Our starting design was a 124-residue nanobody, modelled against a fibronectin type III domain-containing protein from Sphingobacterium, with CDR2 resting on a target loop and CDR3 reaching across to the strands.

The target sequence: MRLSDTNQSGQARLNFVKQPRVRVYEYCYRRVGTPEEPWSDRITTTSSRNNIIAPLEPGHYYEVRVRAVNSKGAGDWSNTARLLVR

The starting nanobody, numbered sequentially along its chain: EVQLVESGGGLVRAGGSLRLSCAASLRTSSLDRFLFGWFRQDPGKEREFVAAIFWSSGSSSYPDSVKGRFTISKDNARNAVYLQMNNLKPEDTAVYYCAVKTGYGLNPKGFKYWGQGTQVTVSS

All structures and effects here came from computation, and none from experiment.

In CDR2, Ala52, Phe54, Ser57 and Ser61 lay along the target loop from Ala54 to Pro58, while Ser59 hydrogen-bonded to the backbone of target Gly10 and Leu56. In CDR3, Tyr104 spread over the patch around target Tyr29, Leu106 leaned on target Pro55, and Asn107 hydrogen-bonded to target Asp41. Arg33 of CDR1 formed a salt bridge with target Glu57 but sat near the like charge of target Arg31. This was our first parent sequence, meaning the best design so far, from which the next mutant was made.

Mutant Y104I/N107Q/K109R behaved in the prediction as an improved binder. Ile104 kept target Tyr29 and Arg30 and picked up Ser40, but lost the tyrosine's other contacts, including hydrogen bonds to the backbone of target Arg31 and Pro38. Gln107 lay against target Asp41 without the former hydrogen bond, and Arg109 grazed that aspartate. These contacts did not explain the gain, and no single substitution could take credit. All three were carried forward.

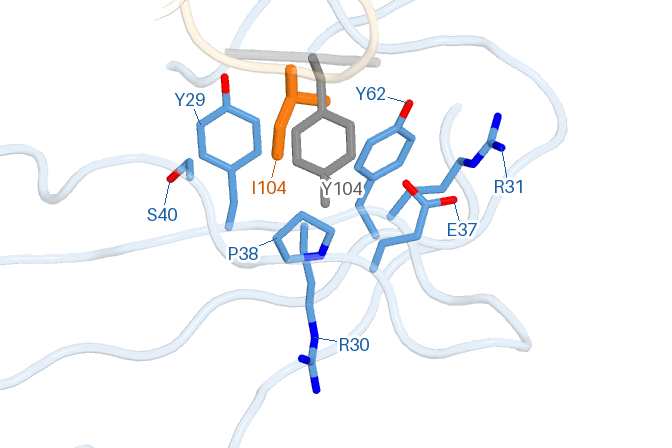
Y104I near target Tyr29, Arg30, Arg31 and Ser40, with the old side chain gray, the new one orange and target residues blue. Dashes in these pictures mark polar contacts in a single prediction; the discussion ignores those that don't recur across predictions.

Relative to the parent sequence, S57V/Q107R/R109K made the nanobody a far poorer predicted binder. Ser57 had skimmed target Glu57 and Pro58, while Gln107 and Arg109 had sat by target Asp41. The mutant could not be placed reliably, so we had no new contacts to help assign blame.

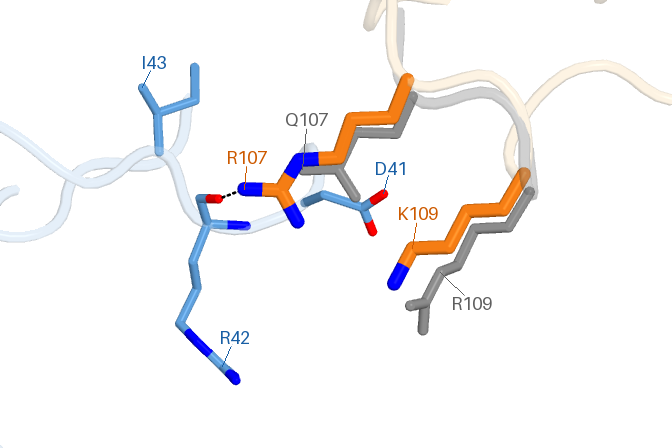
Q107R and R109K beside target Asp41, Arg42 and Ile43.

With A52V, computed binding came out much weaker than for the parent sequence. Ala52 had rested its methyl group on target Pro55, and with valine no dependable complex emerged. There was probably too little room for a branched side chain.

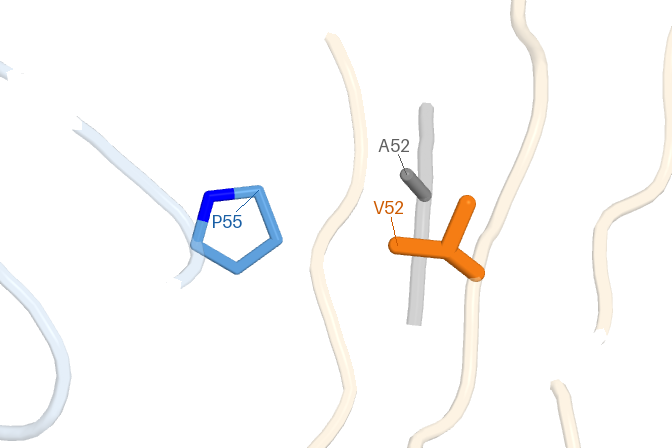
A52V next to target Pro55.

For the F54R/S57R/S59A mutant, expected binding was far weaker than the parent's. Phe54 had covered target Pro55, Leu56 and Glu57, Ser57 had lain at the loop's edge, and Ser59 had hydrogen-bonded to the backbone of target Leu56. The mutant's placement was uncertain. Losing the ring, losing that bond or adding bulky charges could each have hurt.

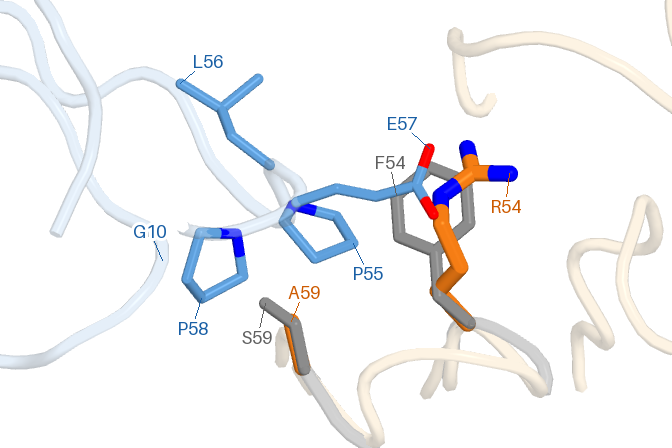
F54R and S59A, laid onto the earlier design's pose, with target Gly10 and Pro55 through Pro58.

Grafting S61V onto the parent sequence greatly loosened its predicted grip. Ser61 had nestled against target Ala54 and Pro55, and the mutant found no convincing way to sit. Valine might seem suited to such nonpolar neighbours, but its extra bulk may have mattered more.

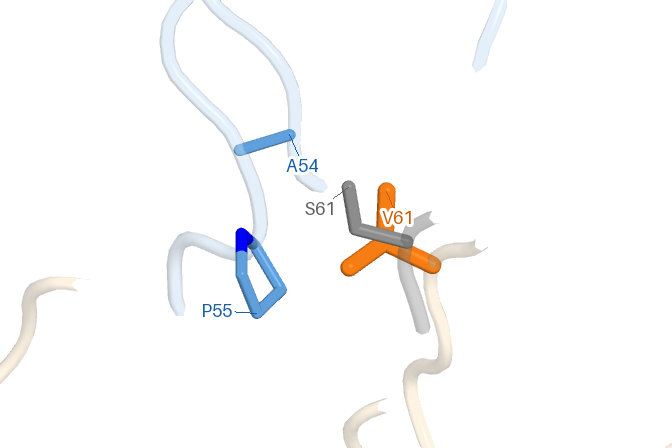
S61V alongside target Ala54 and Pro55.

Mutant F54M behaved in the model as a binder roughly equivalent to the parent. Met54 held target Pro55 and Leu56 but let go of Glu57, while binder Leu35 and Ser57 settled onto target Pro55 and Pro58, respectively. A long, flexible hydrophobic chain could apparently stand in for the ring. With no clear gain, Phe54 stayed.

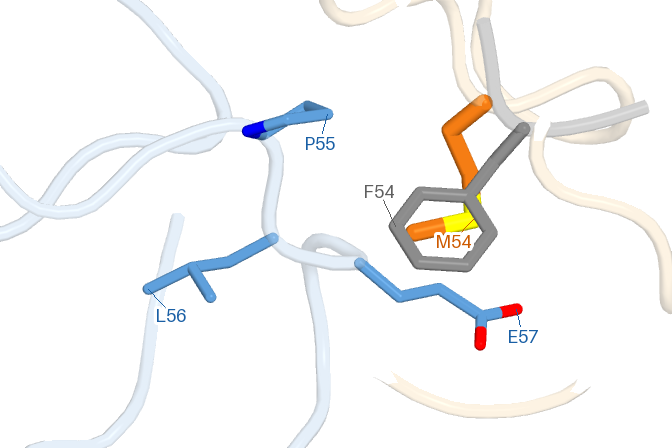
F54M with target Pro55, Leu56 and Glu57.

Relative to the parent sequence, S59R gave a much poorer predicted binder. The serine that had bonded to the backbone of target Leu56 was gone, and no trustworthy arrangement replaced it. Arginine was probably too long for a position so close to the target's main chain.

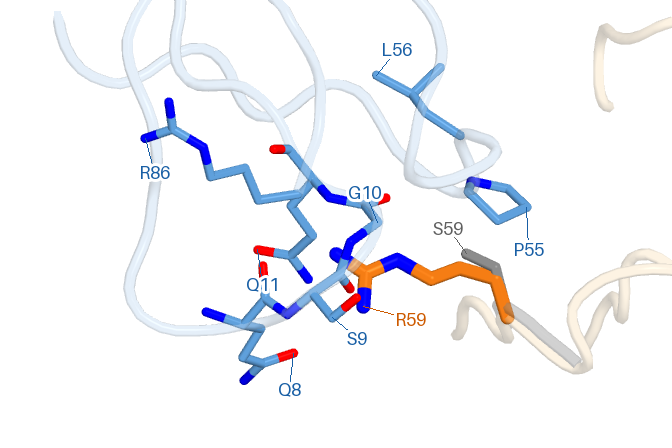
S59R, laid onto the earlier design's pose, near target Ser9, Gly10, Pro55 and Leu56.

With I104S, modelled binding came out far stronger than for the parent. Ile104 had touched target Tyr29, Arg30 and Ser40, whereas serine kept only Tyr29. The gains appeared nearby in CDR3: the Gly105 backbone hydrogen-bonded to target Tyr29, Gln107 bonded to the backbone of target Arg42, and Arg109 closed onto target Asp41. The smaller residue seemed to let the whole loop settle closer. This mutant became the parent sequence.

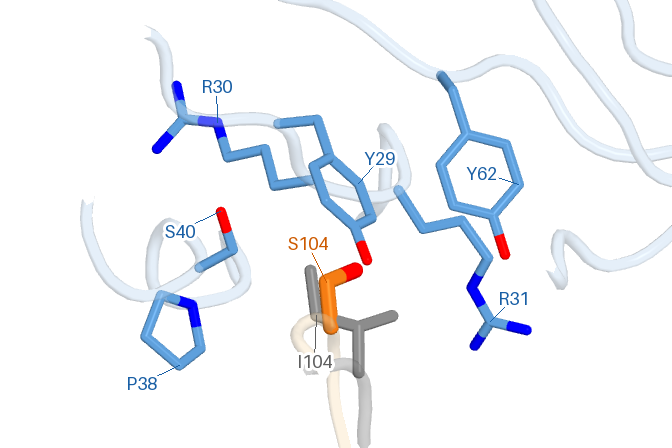
I104S among target Tyr29, Arg30, Arg31 and Ser40.

For the G105Y mutant, predicted binding fell far below the new parent's. Gly105 had offered its backbone to target Tyr29, and with tyrosine the complex could not be modelled with confidence. The loop may have needed glycine's tiny size or its unusual backbone freedom.

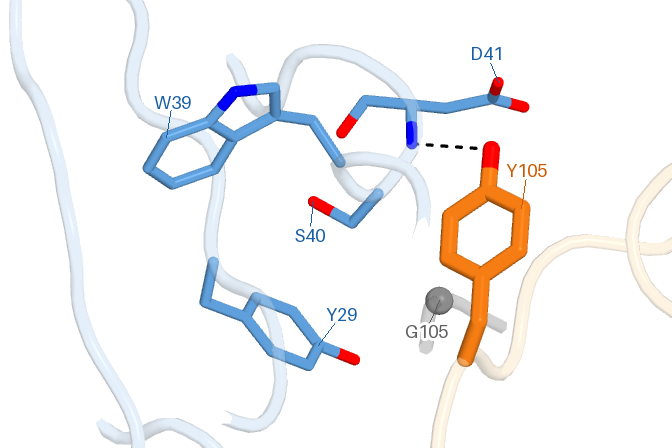
G105Y near target Tyr29, Trp39, Ser40 and Asp41.

Grafting S59N onto the parent sharply loosened its computed grip. No reliable structure showed whether asparagine could keep serine's bond to target Leu56. Since asparagine can also form hydrogen bonds, polarity alone seemed insufficient, and serine's short reach probably mattered.

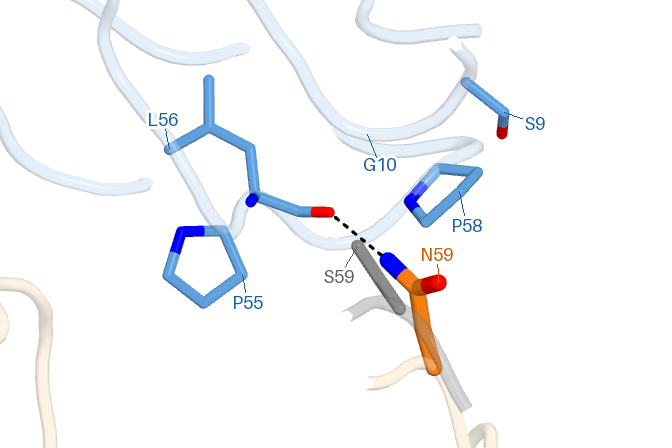
S59N with target Ser9, Gly10, Pro55, Leu56 and Pro58.

Mutant F54L/S59V/L106F behaved as a badly compromised binder in the prediction. Leu54 kept the ring's partners. Val59 exchanged the hydrogen bond to target Leu56 for packing against target Gly10, Pro55 and Pro58, and Phe106 left target Pro55, only brushing target Tyr29 and Ala54. Binder Ser57 gained a hydrogen bond to target Glu57. Positions 59 and 106 were the likelier culprits, though neither was isolated here.

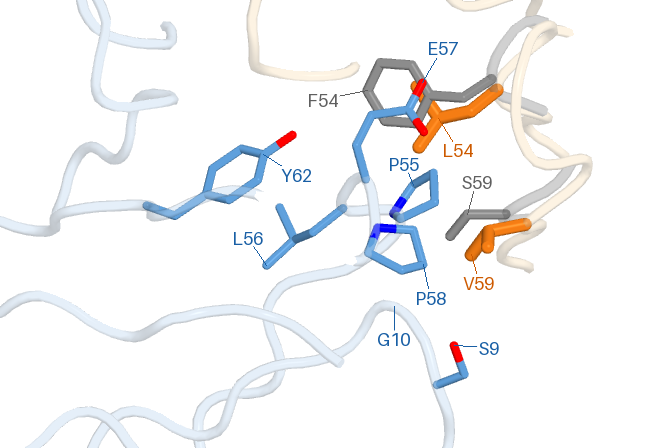
S59V and F54L beside target Gly10 and Pro55 through Pro58.

Relative to the parent sequence, F54A made a far poorer modelled binder. Alanine reached target Pro55 but no longer Leu56 or Glu57, and binder Ser59 lost its bond to target Leu56. New contacts from binder Leu35, Ser57 and Ser61 did not compensate. Together with the methionine result, this suggested that CDR2 needed a large hydrophobic side chain here.

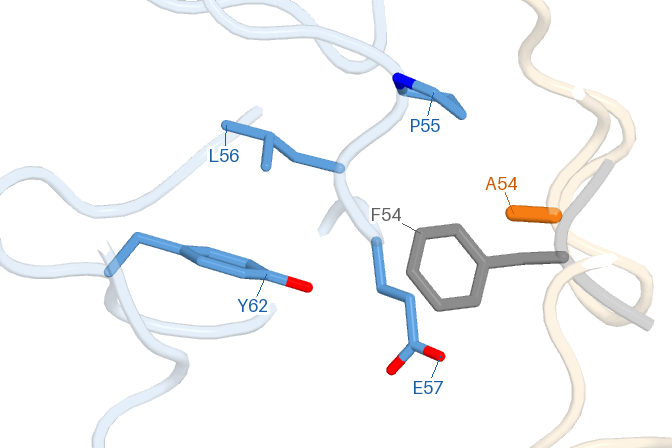
F54A with target Pro55, Leu56, Glu57 and Tyr62.

With Q107N, predicted binding came out much weaker than for the parent. Asparagine, one methylene shorter, still touched target Asp41 but missed the backbone of target Arg42. Binder Ala52, Ser59 and Ser61 also lost contacts, while binder Arg33 gained some with target Arg31 and Pro35. Glutamine's reach may therefore have helped hold the whole nanobody in register.

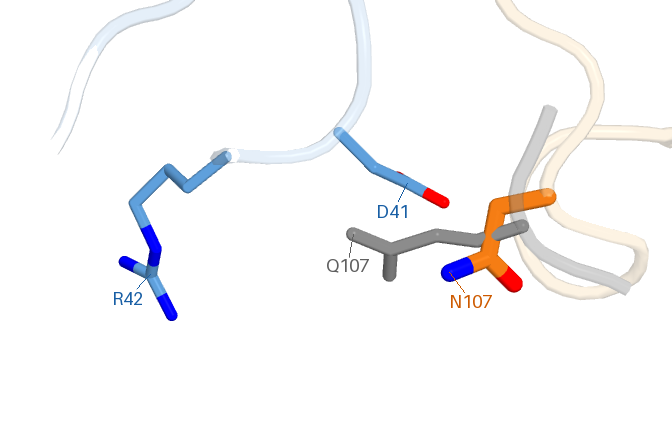
Q107N next to target Asp41 and Arg42.

For the W55F mutant, expected binding was stronger than the parent's. Neither tryptophan nor phenylalanine at this CDR2 position touched the target consistently, so the contacts offered no explanation. Phe55 was carried forward.

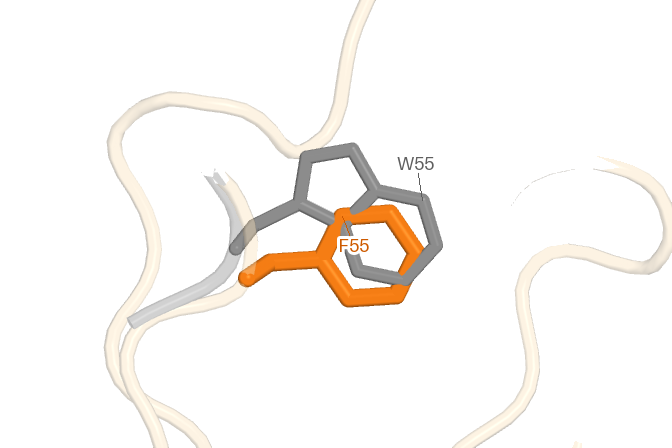
W55F, with no target residue close enough to be drawn.

Grafting L35F onto this new parent greatly loosened its modelled grip. Leu35, in CDR1, had only just reached target Pro55, and the mutant had no well-defined position on the target. The larger ring may have crowded the neighbouring binder loops.

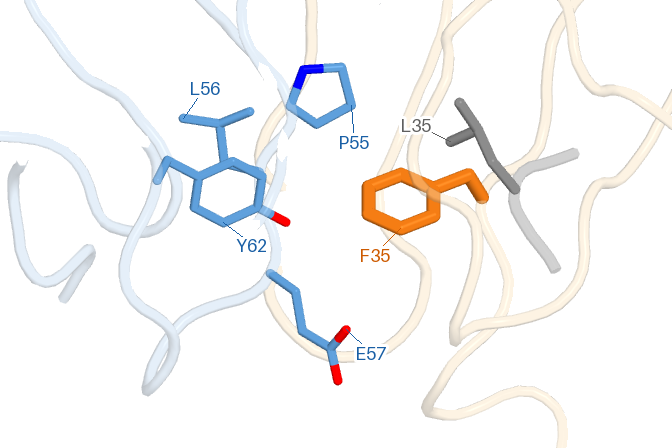
L35F near target Pro55, Leu56, Glu57 and Tyr62.

Mutant L106M behaved as a severely compromised binder in the computation. Methionine lay against target Pro55 just as leucine had, so the contacts left the loss unexplained. Leucine's compact, branched shape perhaps fitted better.

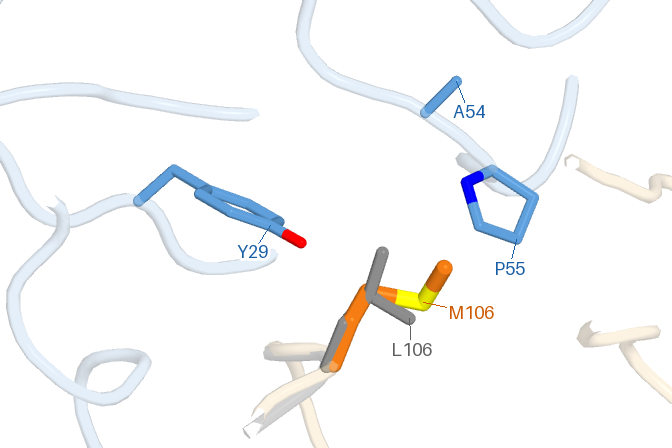
L106M with target Tyr29, Ala54 and Pro55.

The best design overall carried W55F/Y104S/N107Q/K109R and was predicted to bind far better than the start. Its confidently modelled interface also included a hydrogen bond from binder Ser56 to target Glu57 and a salt bridge from binder Arg109 to target Asp41.

Its sequence: EVQLVESGGGLVRAGGSLRLSCAASLRTSSLDRFLFGWFRQDPGKEREFVAAIFFSSGSSSYPDSVKGRFTISKDNARNAVYLQMNNLKPEDTAVYYCAVKTGSGLQPRGFKYWGQGTQVTVSS

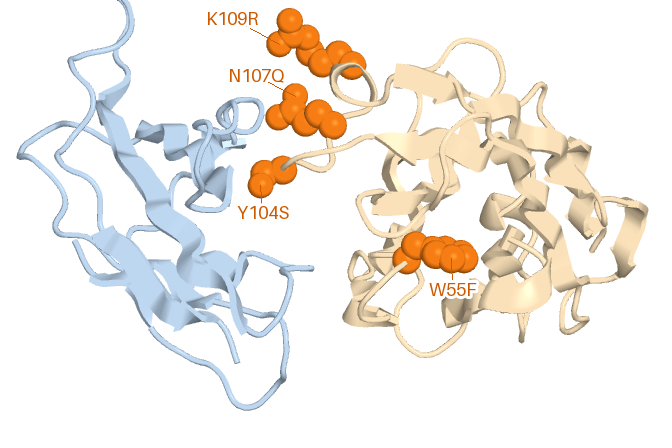
The whole final complex, with the target pale blue, the binder pale orange and the side chains that differ from the start as orange spheres.

So what did this target want from a binder? Around target Pro55, the predictions favored a close fit: small Ala52 and Ser61, a large hydrophobic residue such as phenylalanine or methionine at binder position 54, leucine at 106, and serine at 59 to bond with the backbone of target Leu56. Near target Tyr29, Asp41 and Arg42, they favored a CDR3 with a small serine at 104, glycine at 105 and the reach of glutamine at 107. Arginine at 109 complemented the target's aspartate, although it was never tested alone, and phenylalanine was preferred to tryptophan at binder position 55 despite making no steady contact.

The predictions argued against adding bulk at binder positions 35, 52, 59, 61 and 105, cutting 54 down to alanine, shortening 107, or exchanging Leu106 even for methionine. Above all, they appeared to favor side chains sized to let both loops lie close enough to hydrogen-bond with the target's backbone.